Interviewer: A phenylalanine sits in a loop of our target, a bacterial plasmid stabilization system protein, between a lysine and a glycine.

The target sequence is: MKWEIIYHKDVDDDLKSVGPSAAKRIIHTINKKLTCEPEKFGVPLSHNLKDFQKLRIGDFRLVYQVFQKKVIVFVLAVGPRRDKEIYRSASDRL

The starting minibinder, 80 residues long, is: SKEELEELVKELRAEQAKAYNGEGYDLDKLKELFRKSMKLAKKYDPDRADNLKDQIEDTAEDVPEIRDEMYALLEELEAQ

Predicted starting complex, target first:
């Protein structure tokens, strides 16, 4: 089963901000891991992001939601792993 | 086996979700699921083993109430 990846409109800017090399690696990982087994490696989030999961990609973190019945992965945000800035960005996009 | 690993990871995810949502979770059960999952992952799925280390660290960062317990668990598993 192959899952369709849909991105929140602000993710384009997220990817620009991390630089072209990191963005390429992040997109590659999304296409490799999330199109086939989107829930295998993710970790559930809490509270206002309780329906979302996070996935670490090097020094970056991806926030996404899996819609099982629609066979869709919705990518909400991408950002640096070290601080919780990604969670603030993701929460602002809800 | 890989099948046994996948079942452990399913249980682990269910317990993690409870911890993240502020629901009733069992810290001892969560730690044991990490331990058992890591043991099998190191043997059968090294990419999963690396991911489990990331998950313990992320849990420590995201669930302050068990932060010290999660870092202690990570040290325990890295020493093995």
């Amino acid at each position: 089963m192959k899952w369709e990846i849909i991105y929140h409109k602000d993710v384009d800017d997220d990817l620009k901000s991390v630089g072209p090399s990191a963005a390429k690696r992040i997109i590659h990982t999304i296409n490799k891991k999330l199109t086939c087994e989107p829930e295998k490696f993710g970790v559930p989030l809490s509270h206002n992001l309780k329906d979302f999961q996070k996935l670490r990609i090097g020094d970056f973190r991806l926030v996404y939601q899996v819609f099982q019945k629609k066979v869709i992965v919705f990518v909400l945000a991408v950002g640096p792993r070290r601080d919780k800035e990604i969670y603030r960005s993701a929460s602002d996009r809800l | 086996s890989k099948e046994e690993l996948e079942e452990l990871v399913k249980e682990l995810r269910a317990e993690q979700a409870k911890a993240y949502n502020g629901e009733g979770y069992d810290l001892d059960k969560l730690k044991e699921l990490f331990r058992k999952s890591m043991k099998l992952a190191k043997k059968y799925d090294p990419d999963r083993a690396d991911n489990l280390k990331d998950q313990i660290e992320d849990t420590a960062e995201d669930v302050p109430e068990i932060r010290d317990e999660m870092y202690a668990l990570l040290e325990e598993l890295e020493a093995q």

How are substitutions judged?

Designer: All structures and outcomes are computed rather than measured, with each change's effect inferred from how a structure predictor scores the interface. Each step alters the working design, the best binder so far, and is compared with it.

Interviewer: We begin with D to E at position 45, in a binder loop, plus D to T at position 58 and D to N at position 62, in helix 3.

Designer: The starting binder has no reliable placement, so these aspartates have no assignable partners. The variant comes out behind in the prediction. It is also unplaced, leaving no contacts to explain why.

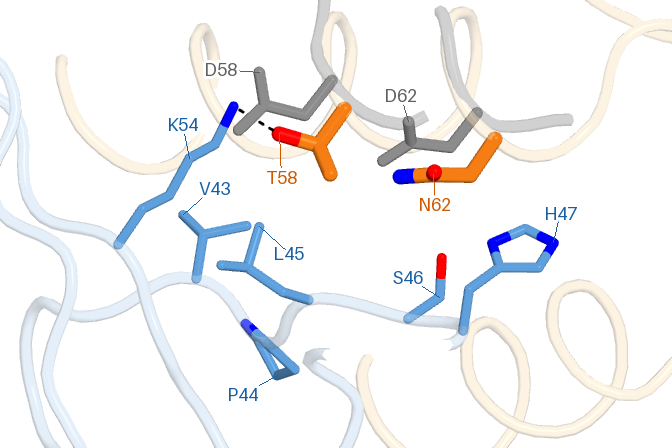
D to T at position 58 and D to N at position 62, old binder overlaid on the new pose, with old side chains gray, new ones orange and target residues including V43, P44 and K54 blue. Dashes in these pictures mark polar contacts in a single prediction; the text follows the consensus of the predictions, so the two can differ.

Interviewer: What about A to F at position 17 and Y to E at position 20, in helix 1, with D to W at position 54, in helix 3?

Designer: That is inferior by the score, and the model still cannot settle on a pose.

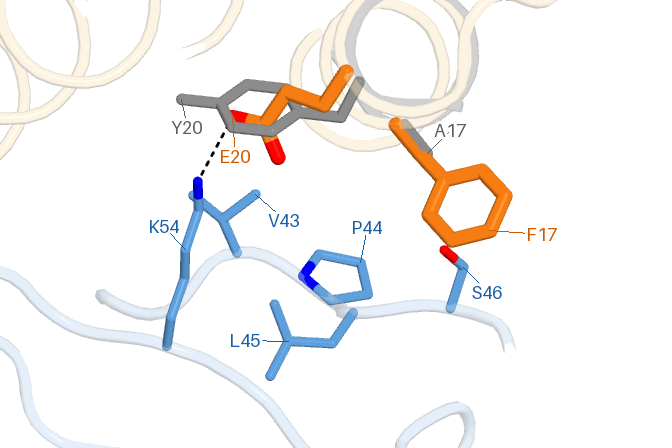
Y to E at position 20 and A to F at position 17 near target V43, P44 and S46, old binder overlaid on the new pose.

Interviewer: And A to L at position 17, N to M at position 51 and M to Q at position 70?

Designer: These substitutions, in helices 1, 3 and 4, are predicted to impair binding. Placement remains uncertain.

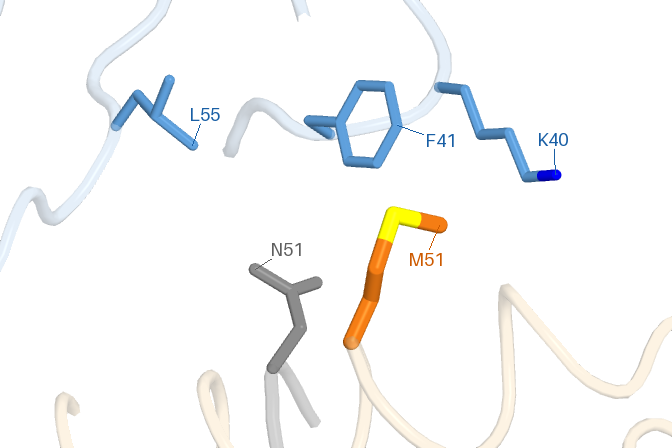
N to M at position 51, with target K40, F41 and L55.

Interviewer: Next come R to Y at position 13, Q to M at position 55 and E to D at position 61.

Designer: Altered this way in helices 1 and 3, the binder is less likely to bind, by the model. There is no dependable interface to interpret.

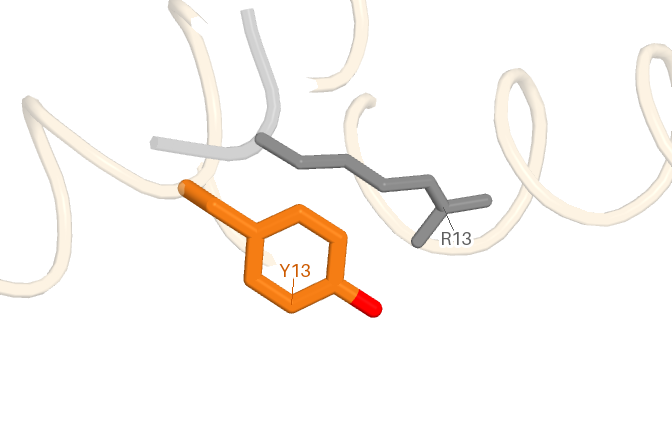
R to Y at position 13, old binder overlaid on the new pose, with no target residue near enough to draw.

Interviewer: What does A to Q at position 17 do alone?

Designer: The prediction is about level, with the pose unresolved. The starting sequence remains the working design.

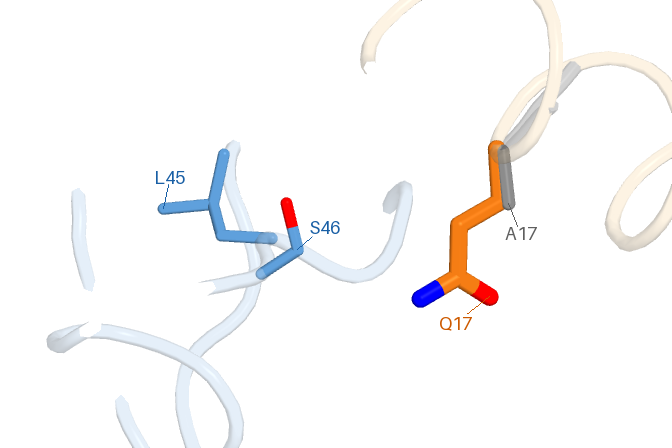
A to Q at position 17 near target L45 and S46, old binder overlaid on the new pose.

Interviewer: And R to Y at position 48, in helix 3?

Designer: The arginine has no assignable partner. With tyrosine, the modelled interface improves greatly, and this becomes the working design. Binder Y48 rests against target K40 and F41. Its ring probably suits the phenylalanine and the lysine's hydrocarbon stem, and removing a positive charge near that lysine may also help.

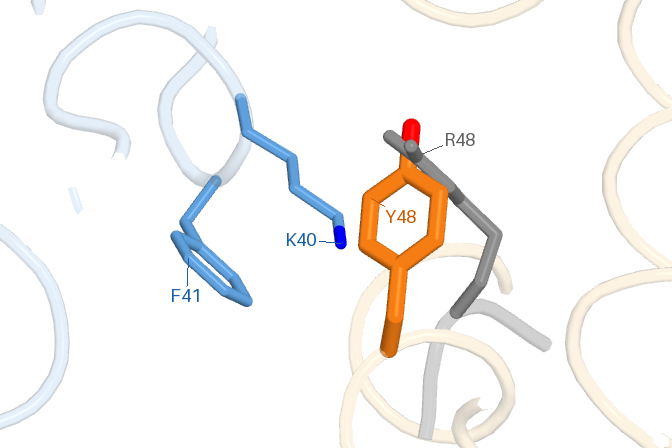
R to Y at position 48, with target K40 and F41.

Interviewer: Now take R to S at position 13, Y to F at position 20 and Q to E at position 55.

Designer: Binder R13 hydrogen bonds to target Q53 and the backbone of E39 and G42. Binder Y20 lies against target V43 and P44, while binder Q55 bonds to the target backbone at K40 and F41. The variant comes out far behind in the prediction. Serine and glutamate only graze the target, and the phenylalanine shifts to target L45, K54 and Y87. Losing the hydrogen bond donors that hold the loop is a likely cause.

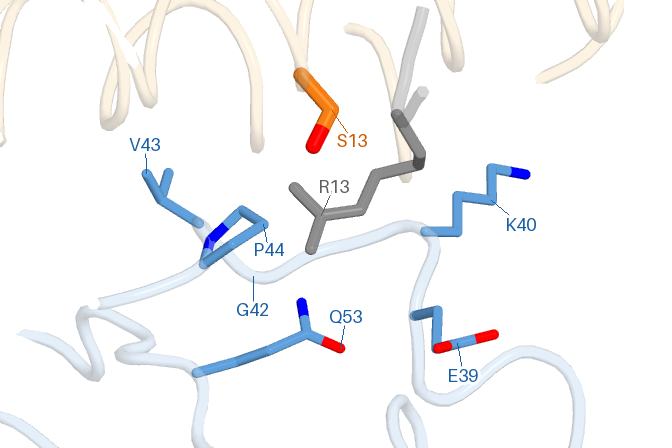
R to S at position 13, with target E39, G42 and Q53.

Interviewer: How about V to W at position 9, Y to L at position 20 and Y to W at position 48?

Designer: The valine, in helix 1, touches target K40, and the tyrosines cover target V43, P44, K40 and F41. The modelled interface deteriorates. Binder W9 meets target E39, leucine keeps only target P44, and binder W48 bonds to target K40's backbone but leaves F41. Thinner coverage of the loop's nonpolar residues may be responsible.

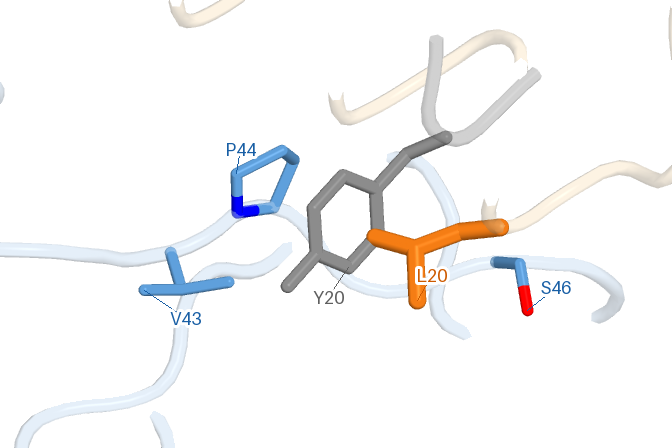
Y to L at position 20, with target V43, P44 and S46.

Interviewer: Then R to D at position 13, Y to F at position 20 and D to Y at position 58?

Designer: Binder R13 and Y20 hold the loop, while binder D58 touches target V43 and forms salt bridges with R56 and R61. The combination is predicted to impair binding severely, and no trustworthy pose remains. Removing both a backbone donor and the acid facing those arginines could explain it.

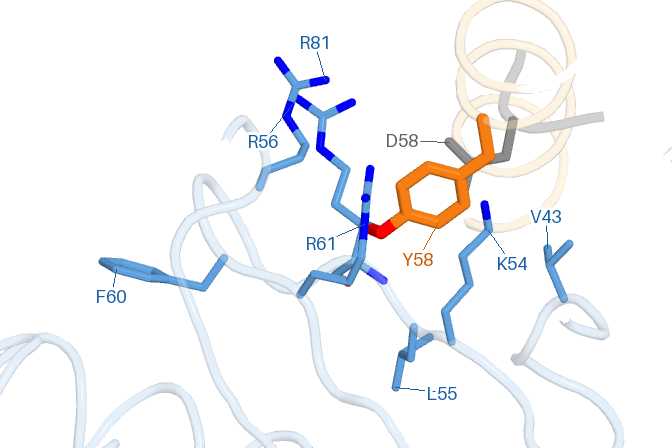
D to Y at position 58, with target V43, R56 and R61.

Interviewer: What about just N to D at position 51?

Designer: The asparagine touches target F41 and hydrogen bonds to its backbone. Aspartate is inferior by the score. It keeps the packing but loses the bond, plausibly because its side chain cannot donate one. Binder D58 also loses target V43 and R56.

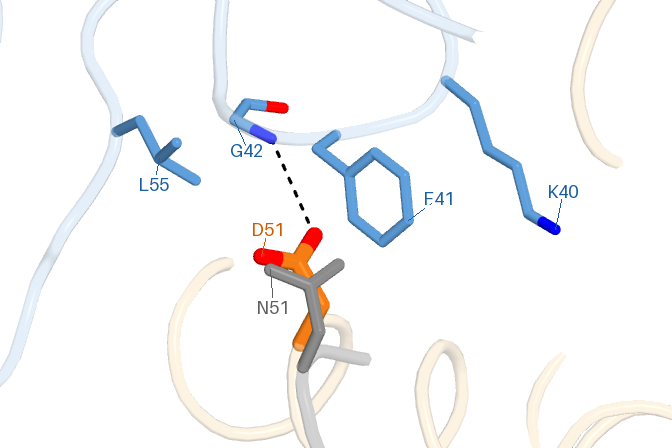
N to D at position 51, with target K40, F41 and G42.

Interviewer: The next step combines A to Q at position 17, D to M at position 47 and N to D at position 51.

Designer: The alanine grazes target P44, the aspartate in helix 3 pairs with target K32, and the asparagine holds target F41. This variant is far more likely to bind, by the model, and all three substitutions carry forward. Binder Q17 leans on target P44, and binder M47 lies across target K32, K33 and F41. Binder D51 now forms a salt bridge with target K33 and bonds to the backbone of G42.

Neither the glutamine nor the new aspartate helps alone in earlier steps, so methionine's packing may create a setting that suits them. It is never tested separately, though.

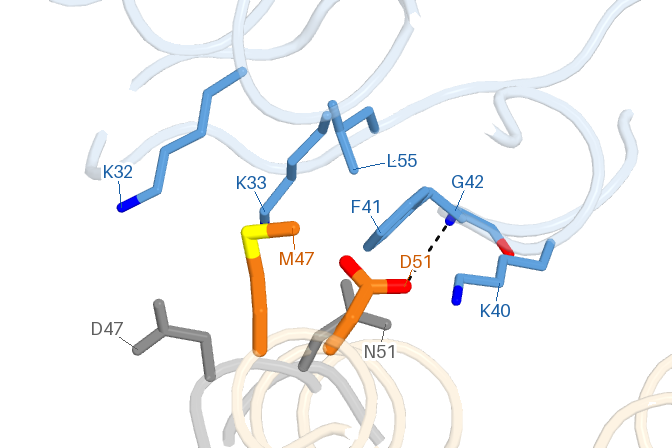
N to D at position 51 and D to M at position 47, with target K32, K33 and F41.

Interviewer: And D to E at position 54, D to E at position 58 and D to K at position 62?

Designer: In order, these aspartates touch target R56, pair with R61 and pair with K54. The modelled interface deteriorates sharply, and the placement becomes unreliable. The new lysine may repel target K54, and the longer acids may fit poorly.

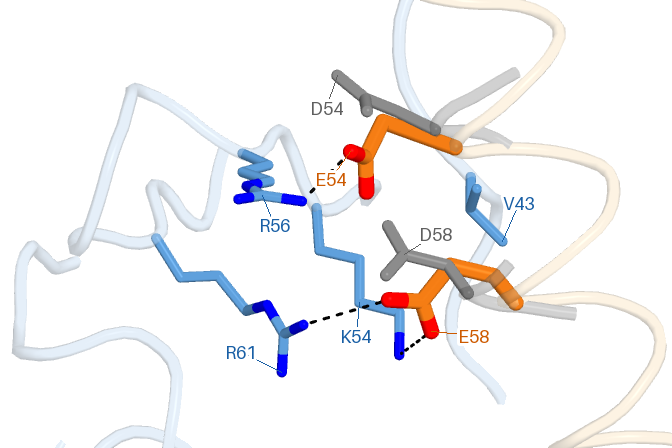
D to E at positions 58 and 54, with target K54, R56 and R61.

Interviewer: What of N to S at position 21, D to T at position 54 and D to A at position 62?

Designer: The asparagine, in helix 1, brushes target L45 and S46, and the aspartates meet target R56 and K54. This comes out behind in the prediction. Threonine still touches target R56, but serine and alanine find no lasting partner. Salt bridges to target K54 and R61 disappear, which probably matters.

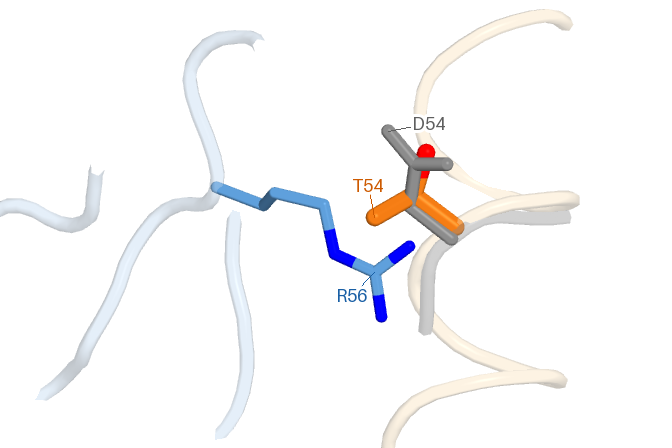
D to T at position 54, with target R56.

Interviewer: Consider Q to A at position 55, E to Q at position 57 and E to A at position 61.

Designer: Binder Q55 bonds to the target backbone at K40 and G42, binder E57 pairs with target R56, and binder E61 skims target R81. The variant is far inferior by the score. Binder A55 scarcely reaches the loop, A61 has no stable contact, and Q57 offers target R56 a neutral hydrogen bond. The lost backbone bonds and charge pair may both contribute.

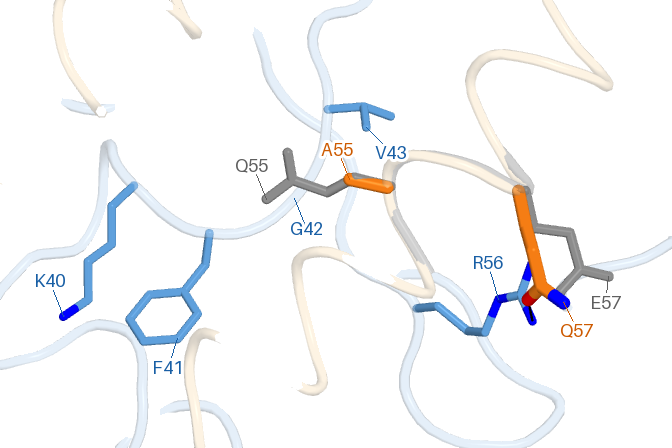
Q to A at position 55 and E to Q at position 57, with target K40, G42 and R56.

Interviewer: And V to I at position 9, Q to W at position 55 and E to K at position 57?

Designer: The originals meet the target's K40, loop backbone and R56, respectively. The result is much less likely to bind, by the model, and lacks a credible pose. Tryptophan may crowd the loop, while lysine would face a positive arginine.

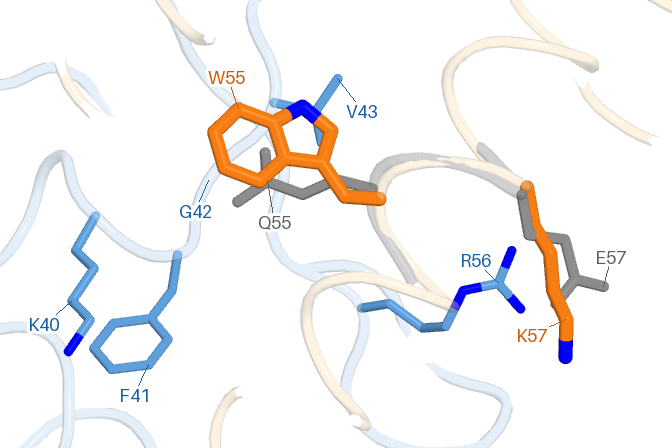
Q to W at position 55 and E to K at position 57, with target G42, V43 and R56.

Interviewer: What does R to H at position 13 do by itself?

Designer: Here arginine bonds to the target backbone at E39, K40 and G42 and touches P44. Histidine is predicted to impair binding. It only brushes target E39 and Q53, apparently too short to reproduce those bonds.

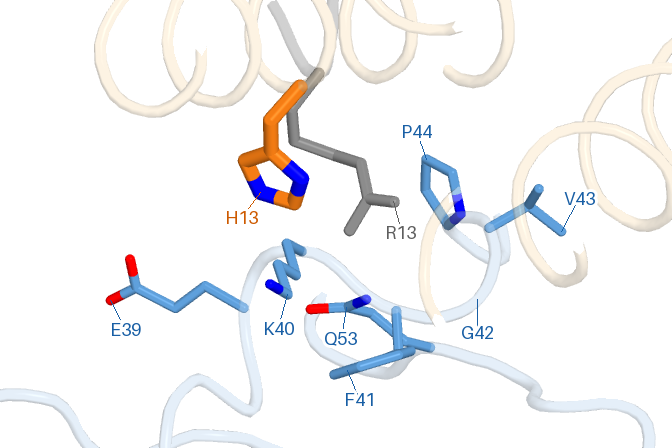
R to H at position 13, with target E39, G42 and Q53.

Interviewer: Next are Q to V at position 17, F to Y at position 34 and E to Q at position 61.

Designer: The glutamine touches target P44, the phenylalanine in helix 2 has no regular target partner, and the glutamate skims target R81. The variant comes out ahead in the prediction and becomes the working design. Binder V17 stays on target P44, binder Y34 remains off the interface, and binder Q61 grazes target R56. Binder R13 gains bonds to target Q53 and the F41 backbone. Valine may suit the nonpolar proline, but the contacts single out no substitution.

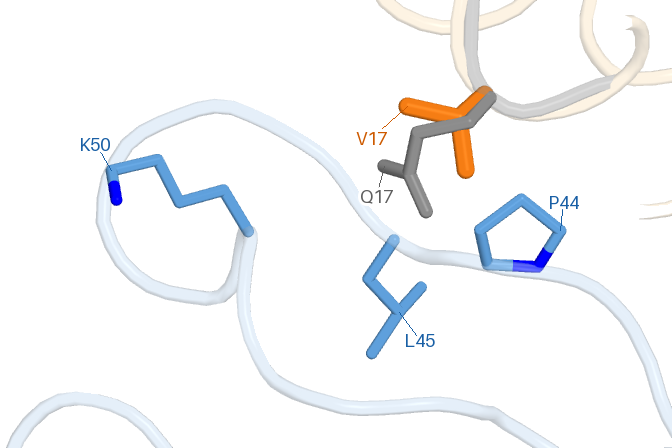
Q to V at position 17, with target P44, L45 and K50.

Interviewer: And R to K at position 13, T to F at position 59 and R to K at position 67?

Designer: Binder R13 holds the target's loop backbone and Q53, binder T59 grazes target V43, and binder R67, in helix 4, has no consistent target contact. The modelled interface deteriorates greatly. Binder K13 keeps backbone bonds to target F41 and G42 but loses E39 and Q53, and the other new residues make no steady contact. Lysine probably cannot match arginine's broad array of donors, though its effect is not isolated.

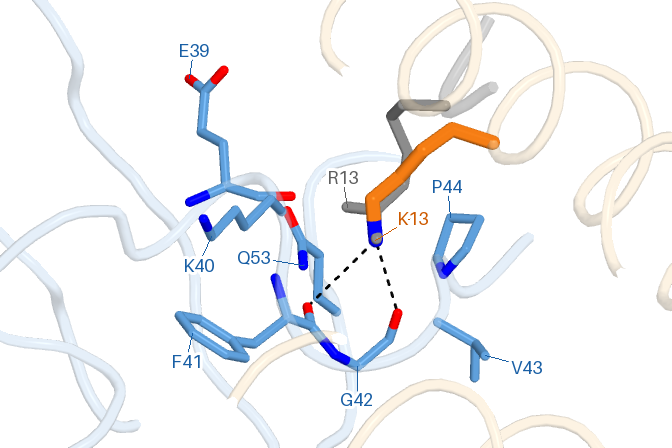
R to K at position 13, with target E39, F41, G42 and Q53.

Interviewer: Which design is best overall?

Designer: The one carrying V17, Y34, M47, Y48, D51 and Q61. It comes out far ahead of the start in the prediction, with a confidently modelled interface.

Its sequence is: SKEELEELVKELRAEQVKAYNGEGYDLDKLKELYRKSMKLAKKYDPMYADDLKDQIEDTAQDVPEIRDEMYALLEELEAQ

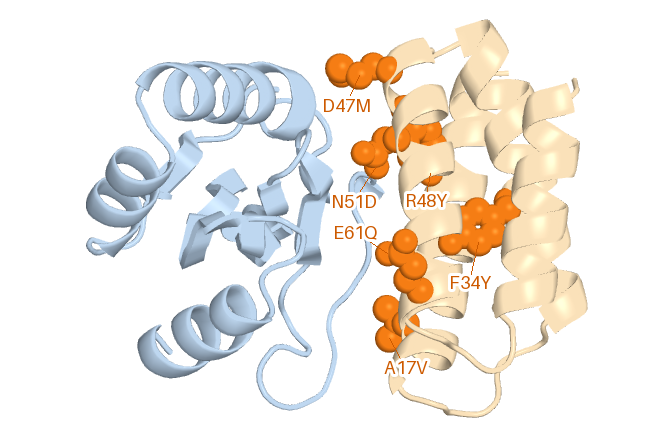
The final complex, target pale blue and binder pale orange, with side chains that differ from the start as orange spheres.

Interviewer: What does this target want from a binder?

Designer: The predictions favor covering its loop with nonpolar surface: binder Y48 and M47 around target F41, and binder V17 and Y20 against target P44. They favor long hydrogen bond donors, binder R13 and Q55, reaching the loop's backbone. They also favor acids at binder positions 51, 57, 58 and 62, facing target K33, R56, R61 and K54, although aspartate at 51 depends on its setting.

Single substitutions support binder Y48 and R13 most directly, and the rest relies on combinations and contacts. By the model, avoid shortening binder R13, replacing Q55 with something tiny, bulky or acidic, and putting positive charges at positions 57 or 62.